# Variants of a nanobody against coenzyme PQQ synthesis protein D

Our target is coenzyme PQQ synthesis protein D, from Alphaproteobacteria.

Here is its sequence: MLSTDIPCLPRGVRLHHDRIRNAWVLLAPERAITLDAVGHAILNEVDGARSFGEITSVLADRYDAPQDQIQKDSAGFLDALRSRRFLDVSE

And here is the starting nanobody, our first template: QLQLVESGGGLVQAGGSLRLSCTASGSTASMGWFRQGPGKEREFVAYIRIEYGIIYYADSVKGRFTISRDNAKNTLYLQMNSLKSEDTAVYYCAATTSIIISDTVWGKGTRVTVSS

Predicted complex (target, then binder):
């Protein structure tokens, strides 16, 4: 994941709040991933318009966390979703 | 499988402090605290990603709450200072064994009541 990459959710993939299990889930047509709080926070900023660099700047400011640590954690998470086809990336 | 046991809840006056503990029965990839106040949805409080040690706080608790971990004891702590009545809630420990495909495991909760 490069700073200029623009992540987006593929068609048919969405965030869903499972109120019974009290967890956020990333739903796809034939599969799902349960998210931890940080995974949900990252994906909540993914809109198909902002770059990875813009997303991580928002997260670093909101959580008062070191920029490069946020970038490493977010890149690892989003790259893992990309390899599993839960995330598309342009640019 | 993975089990979480919380402790440290209780009754405290506004401006006071409490320390919550959560012991995990095994390895975790992430751990954190959530809370559910009366008539409210469960909300994020503080969270740690273990691999990089990255810590996240909700705005409502920044500067008052501190998360920390004792790796030798598999124990997560939440130090709560300058408590307010709005902090009254059941506090839940949460953990995962993986950041991608793991379901979140929840503790049974520990009750914190802040009196004015």

Every structure and every shift in binding that follows is computed, and none is measured.

## R49G

We begin by replacing the binder's Arg49 with glycine. The arginine forms salt bridges with the target's Asp36 and Asp73 and rests against Val38.

The change is predicted to be damaging, so we keep our template. No reliable pose emerges, probably because glycine leaves both aspartates without their positive partner.

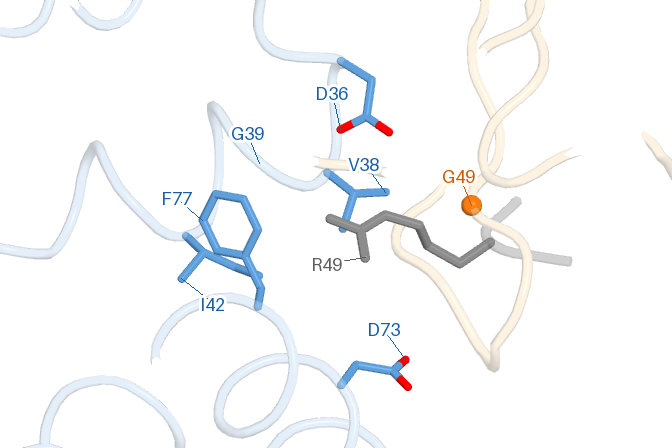
R49G near target Asp36, Val38 and Asp73, with the old side chain gray, the new one orange and target residues blue. Here and below, any dashes link polar atoms that lie close in one sampled model; only those that persist from model to model count as bonds in the text.

## I54T

The binder's Ile54 lies against a target helix, touching Gln69, Ile70 and Asp73. Suppose we make it threonine.

This is predicted to be highly advantageous, and it becomes the template. Thr54 touches only Gln69, but other binder residues gain interactions: Tyr52 a backbone hydrogen bond to Gln69, Tyr56 a hydrogen bond to Asp73, and Asp103 a salt bridge with Arg21. A smaller, polar side chain may let its neighbours settle against the helix.

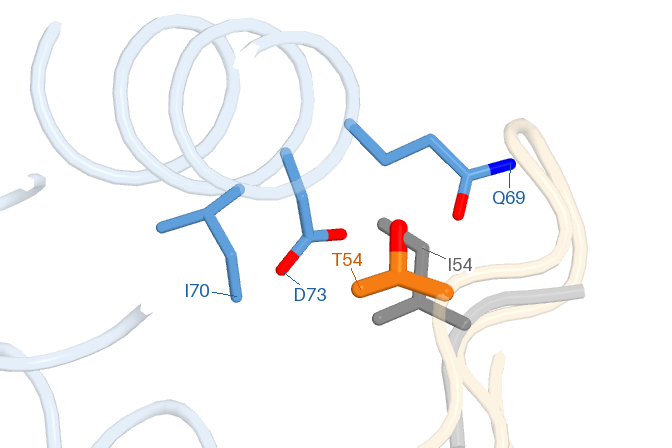
I54T beside target Gln69, Ile70 and Asp73.

## I101D

Now take the binder's Ile101, which leans on the target's Arg84, and substitute aspartate.

The prediction is advantageous, and we carry the change forward. You might expect a salt bridge with Arg84, but Asp101 instead touches target Ile33 and hydrogen-bonds to the backbone of Thr34, including through its own backbone. Binder Thr54 also reaches target Ile70. Pairing with the target's strand is the likely benefit.

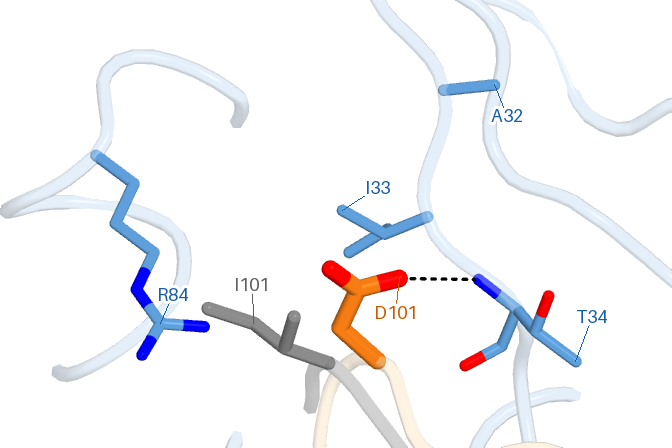
I101D with target Ile33, Thr34 and Arg84.

## T97E

The binder's Thr97 has no lasting contact with the target. What happens with glutamate there?

It is predicted to be tolerated, with no real gain, so the template stands. Glu97 finds no partner either, which may explain the indifference, although binder Asp101 loses a hydrogen bond to the backbone of target Thr34.

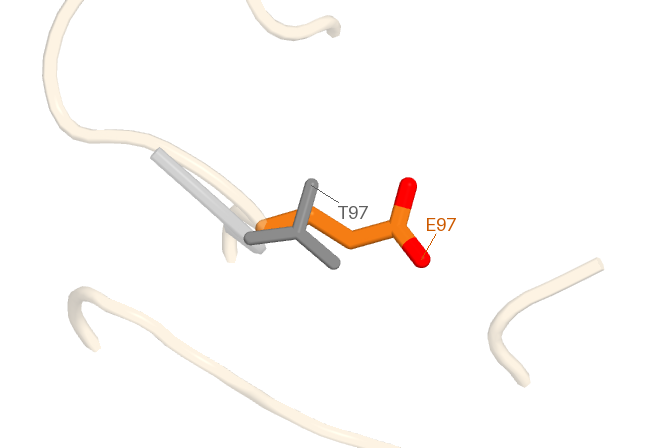
T97E, with no target residue near enough to draw.

## R49L

We return to the binder's Arg49, which bridges target Asp36 and Asp73 and touches Val38, and try leucine.

The predicted effect is severely damaging, and we retain arginine. This variant cannot be placed on the target with confidence. Leucine could suit a valine neighbour, but presumably that cannot make up for the lost charge pairing.

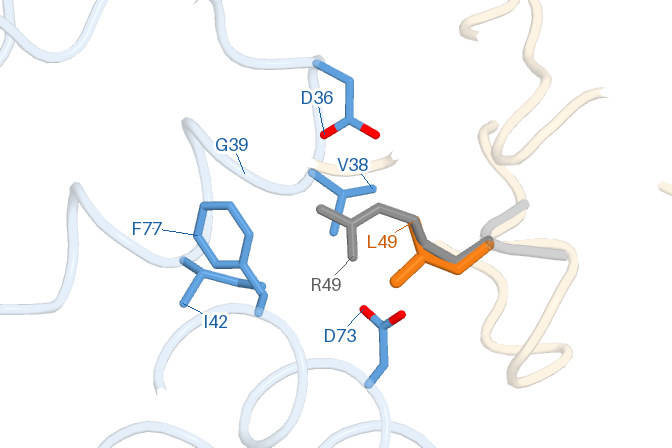
L49 of the R49L variant laid onto the template's pose, near target Asp36, Val38 and Asp73.

## Y47R

The binder's Tyr47 lies across the target's Asp36, Ala37 and Val38, where a helix begins. Here it becomes arginine.

We set this variant aside, as it is predicted to be very damaging. Arg47 forms a salt bridge with Asp36 and still touches Val38, but binder Ser30 and Arg49 lose their bonds to Asp36, and binder Ile99 leaves target Phe77. The new charge seems to compete for an aspartate that already has partners.

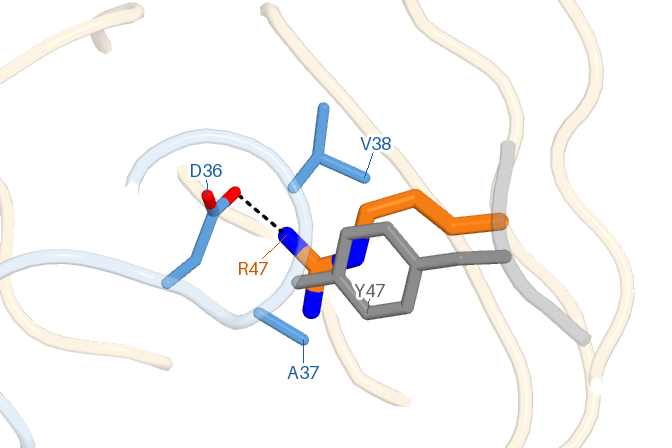
Y47R against target Asp36, Ala37 and Val38.

## Y52D

Next, aspartate replaces the binder's Tyr52, which touches target Lys72 and Asp73 and makes a backbone hydrogen bond to Gln69.

The change is predicted to be strongly damaging, and tyrosine stays. Without a dependable pose, we have no contacts to explain it. Perhaps this short side chain holds its negative charge awkwardly close to the binder's backbone and target Asp73.

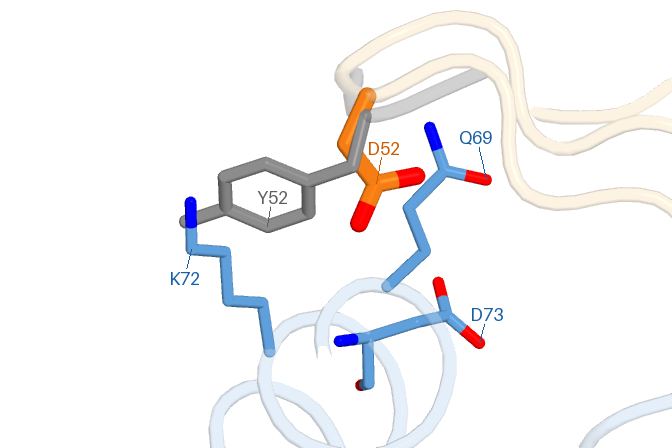
Y52D laid onto the template's pose, beside target Gln69, Lys72 and Asp73.

## S30R

The binder's Ser30 hydrogen-bonds to the target's Asp36. Let's put arginine in its place.

This comes out as tolerated in the prediction, leaving the template unchanged. Arg30 forms salt bridges with target Asp36 and Asp73 and touches Val38, while binder Thr96 meets Asp36. However, binder Arg49 gives up its Asp36 bridge and Val38 contact, and Tyr47 leaves target Ala37. One arginine appears simply to take over the other's work.

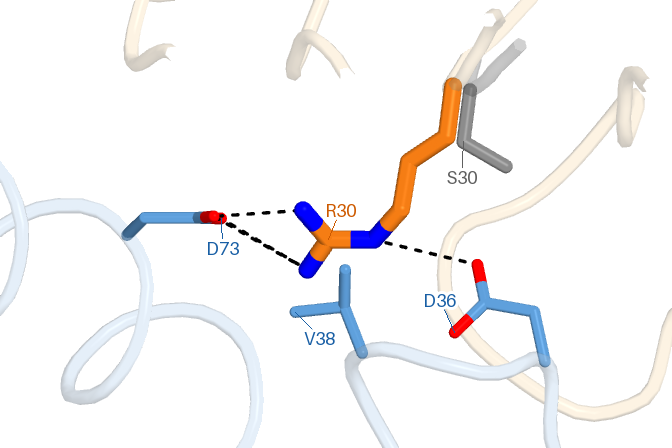
S30R with target Asp36, Val38 and Asp73.

## R49Y

What about tyrosine in place of the binder's Arg49, the partner of target Asp36, Val38 and Asp73?

It is predicted to be heavily damaging, so we drop it. Tyr49 touches the same residues and hydrogen-bonds to Asp36, and binder Thr54 and Asp103 gain hydrogen bonds too. But the salt bridges are gone, and other binder residues lose contact with target Ile70, Asp73 and Phe77. Neutral hydrogen bonds seem a poor substitute for the charge.

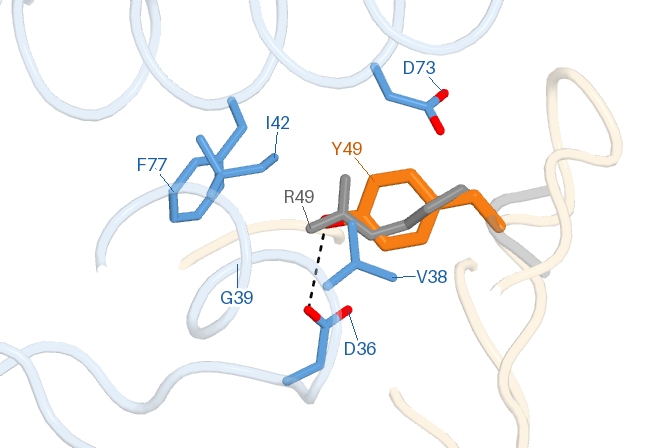
R49Y among target Asp36, Val38, Asp73 and Phe77.

## Y52E

Now glutamate replaces the binder's Tyr52, which sits on target Lys72 and Asp73 with a backbone bond to Gln69.

Glutamate is predicted to be tolerated, though we do not adopt it. It keeps the Lys72 and Asp73 contacts and loses the backbone bond. So charge alone cannot explain the aspartate result; the extra length may let the carboxylate point somewhere harmless.

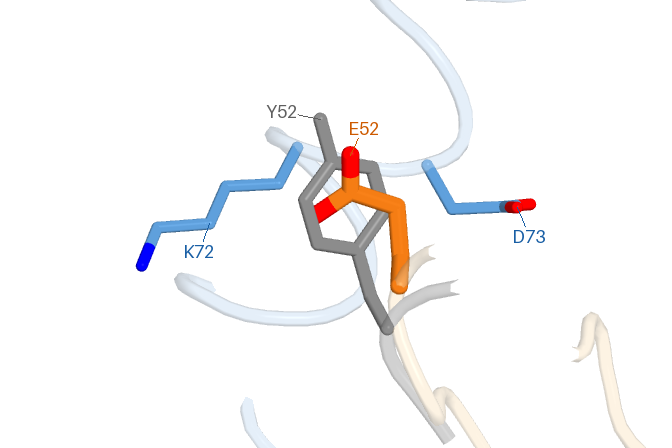
Y52E beside target Lys72 and Asp73.

## T54L

In the template, the binder's Thr54 touches target Gln69 and Ile70 and hydrogen-bonds to the Gln69 backbone. We swap it for leucine.

The prediction here is damaging, and threonine remains. Leu54 touches Gln69, Ile70 and Asp73, but the backbone bond disappears, as does the bond from binder Tyr56 to target Asp73. Like isoleucine, leucine probably crowds a spot better suited to polar interactions.

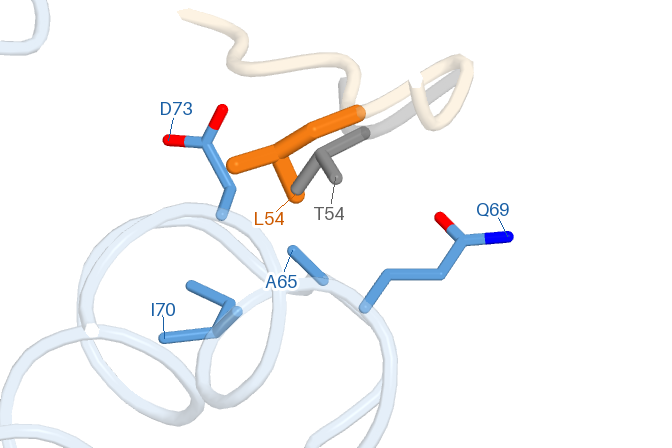
T54L with target Ala65, Gln69, Ile70 and Asp73.

## Y52L

Consider leucine instead at the binder's Tyr52, the residue contacting target Gln69, Lys72 and Asp73.

Predicted binding hardly moves: the change is tolerated, and the template stands. Leu52 still touches Lys72 and Asp73, although binder Thr54 loses target Ile70, and binder Lys62 loses target Arg62 and Tyr63. The aromatic ring appears dispensable.

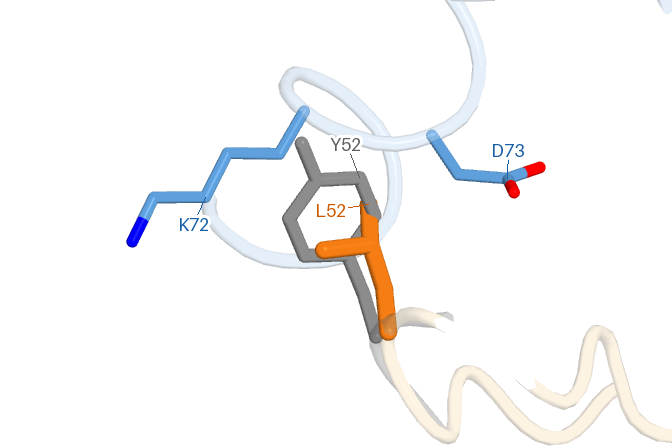
Y52L next to target Lys72 and Asp73.

## D103Y

In the current template, the binder's Asp103 only grazes target Thr34. This variant makes it tyrosine.

That is predicted to be advantageous, giving us a new template. Tyr103 rests against target Arg21, Ala23 and Thr34. The broad ring likely covers surface that aspartate leaves unused, outweighing the loss of a hydrogen bond from binder Asp101 to the Thr34 backbone.

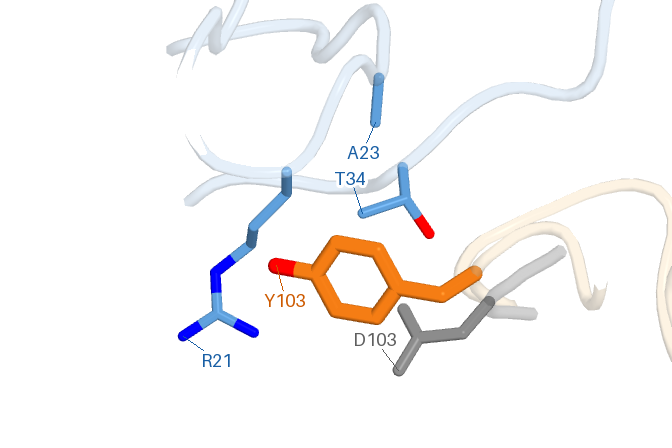
D103Y with target Arg21, Ala23 and Thr34.

## R49H

Histidine now replaces the binder's Arg49, which still touches target Val38 and bridges Asp36 and Asp73.

The variant is predicted to be severely damaging and is not kept. It yields no trustworthy pose. Histidine is shorter and mostly uncharged at neutral pH, so it probably cannot serve both aspartates.

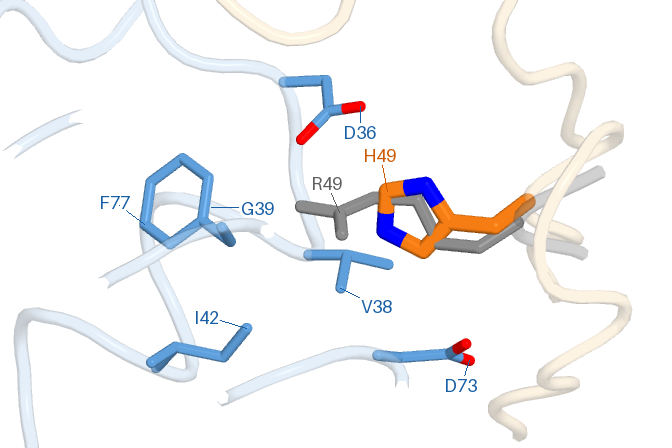
R49H near target Asp36, Val38 and Asp73.

## Y52G

Suppose we turn the binder's Tyr52 into glycine, removing the side chain that lies on target Lys72 and Asp73.

The removal is predicted to be tolerated, and we stay with the template. Gly52 makes no persistent contact, and binder Ile99 loses target Phe77. Side-chain packing at position 52 apparently contributes little.

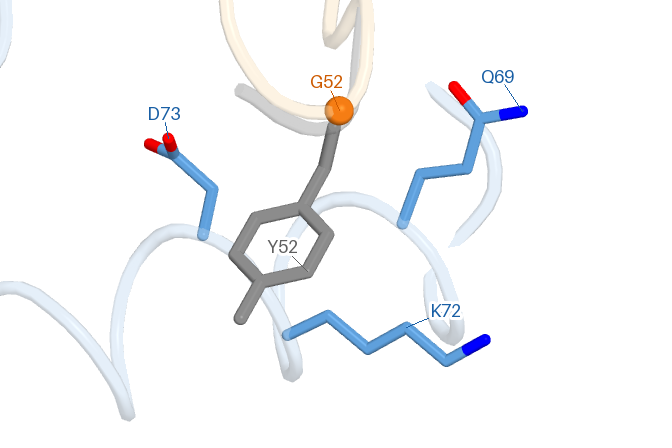
Y52G beside target Gln69, Lys72 and Asp73.

## I50G

The binder's Ile50, next to Arg49, has no stable contact with the target. It too becomes glycine.

This change is predicted to be advantageous, and we keep it. Gly50 merely brushes target Asp73, but its surroundings rearrange. Binder Phe34 takes over target Ala37 from Tyr47, which replaces Ser30 in hydrogen-bonding to target Asp36. Binder Asp101 regains its bond to target Thr34, while Tyr52 leaves target Asp73. Added room or backbone freedom may help, though the contacts do not settle the cause.

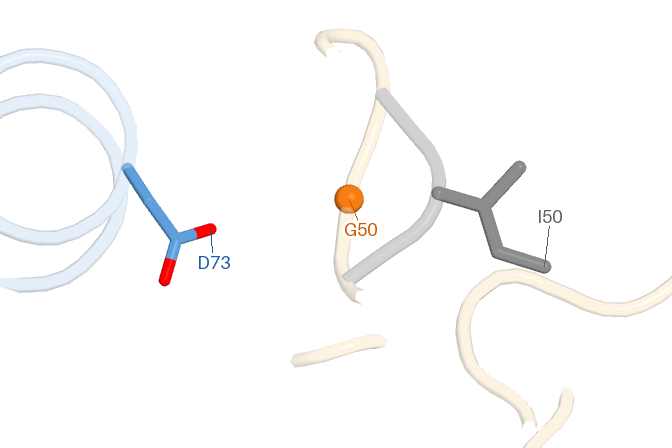
I50G near target Asp73.

## I50G+I54T+I101D+D103Y

That gives us the best design of the series. Together, these changes are predicted to be highly advantageous over the start, with a confidently modelled interface.

Here is its sequence: QLQLVESGGGLVQAGGSLRLSCTASGSTASMGWFRQGPGKEREFVAYIRGEYGTIYYADSVKGRFTISRDNAKNTLYLQMNSLKSEDTAVYYCAATTSIIDSYTVWGKGTRVTVSS

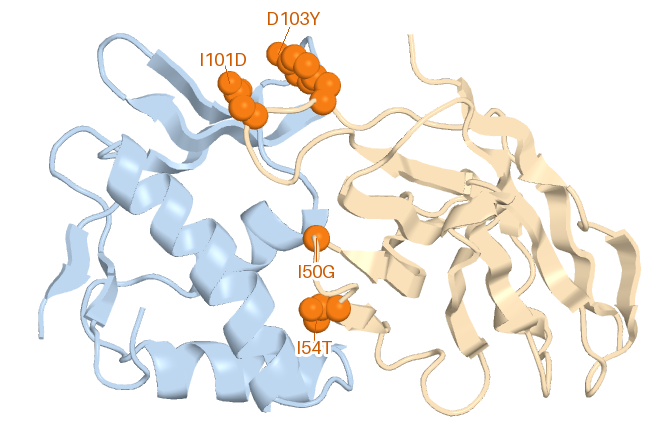
The whole final complex, with the target pale blue, the binder pale orange and the side chains changed by I50G+I54T+I101D+D103Y as orange spheres.

So what does this target want? The predictions favor arginine at binder position 49, spanning target Asp36 and Asp73, supported by the binder's Tyr47 and Tyr56. They favor small, polar threonine at 54 against the helix, and glycine at 50. Along the target's strand, they favor aspartate at 101 bonding to the Thr34 backbone and tyrosine at 103 covering Arg21 and Ala23. The binder's Ile99 and Ile100 supply hydrophobic contact around target Phe77 and Leu81, though no variant tests them.

The same predictions advise against replacing Arg49, placing a rival arginine at 47, or putting a bulky hydrophobic residue at 54. Position 52 accepts quite different side chains, but avoid aspartate there.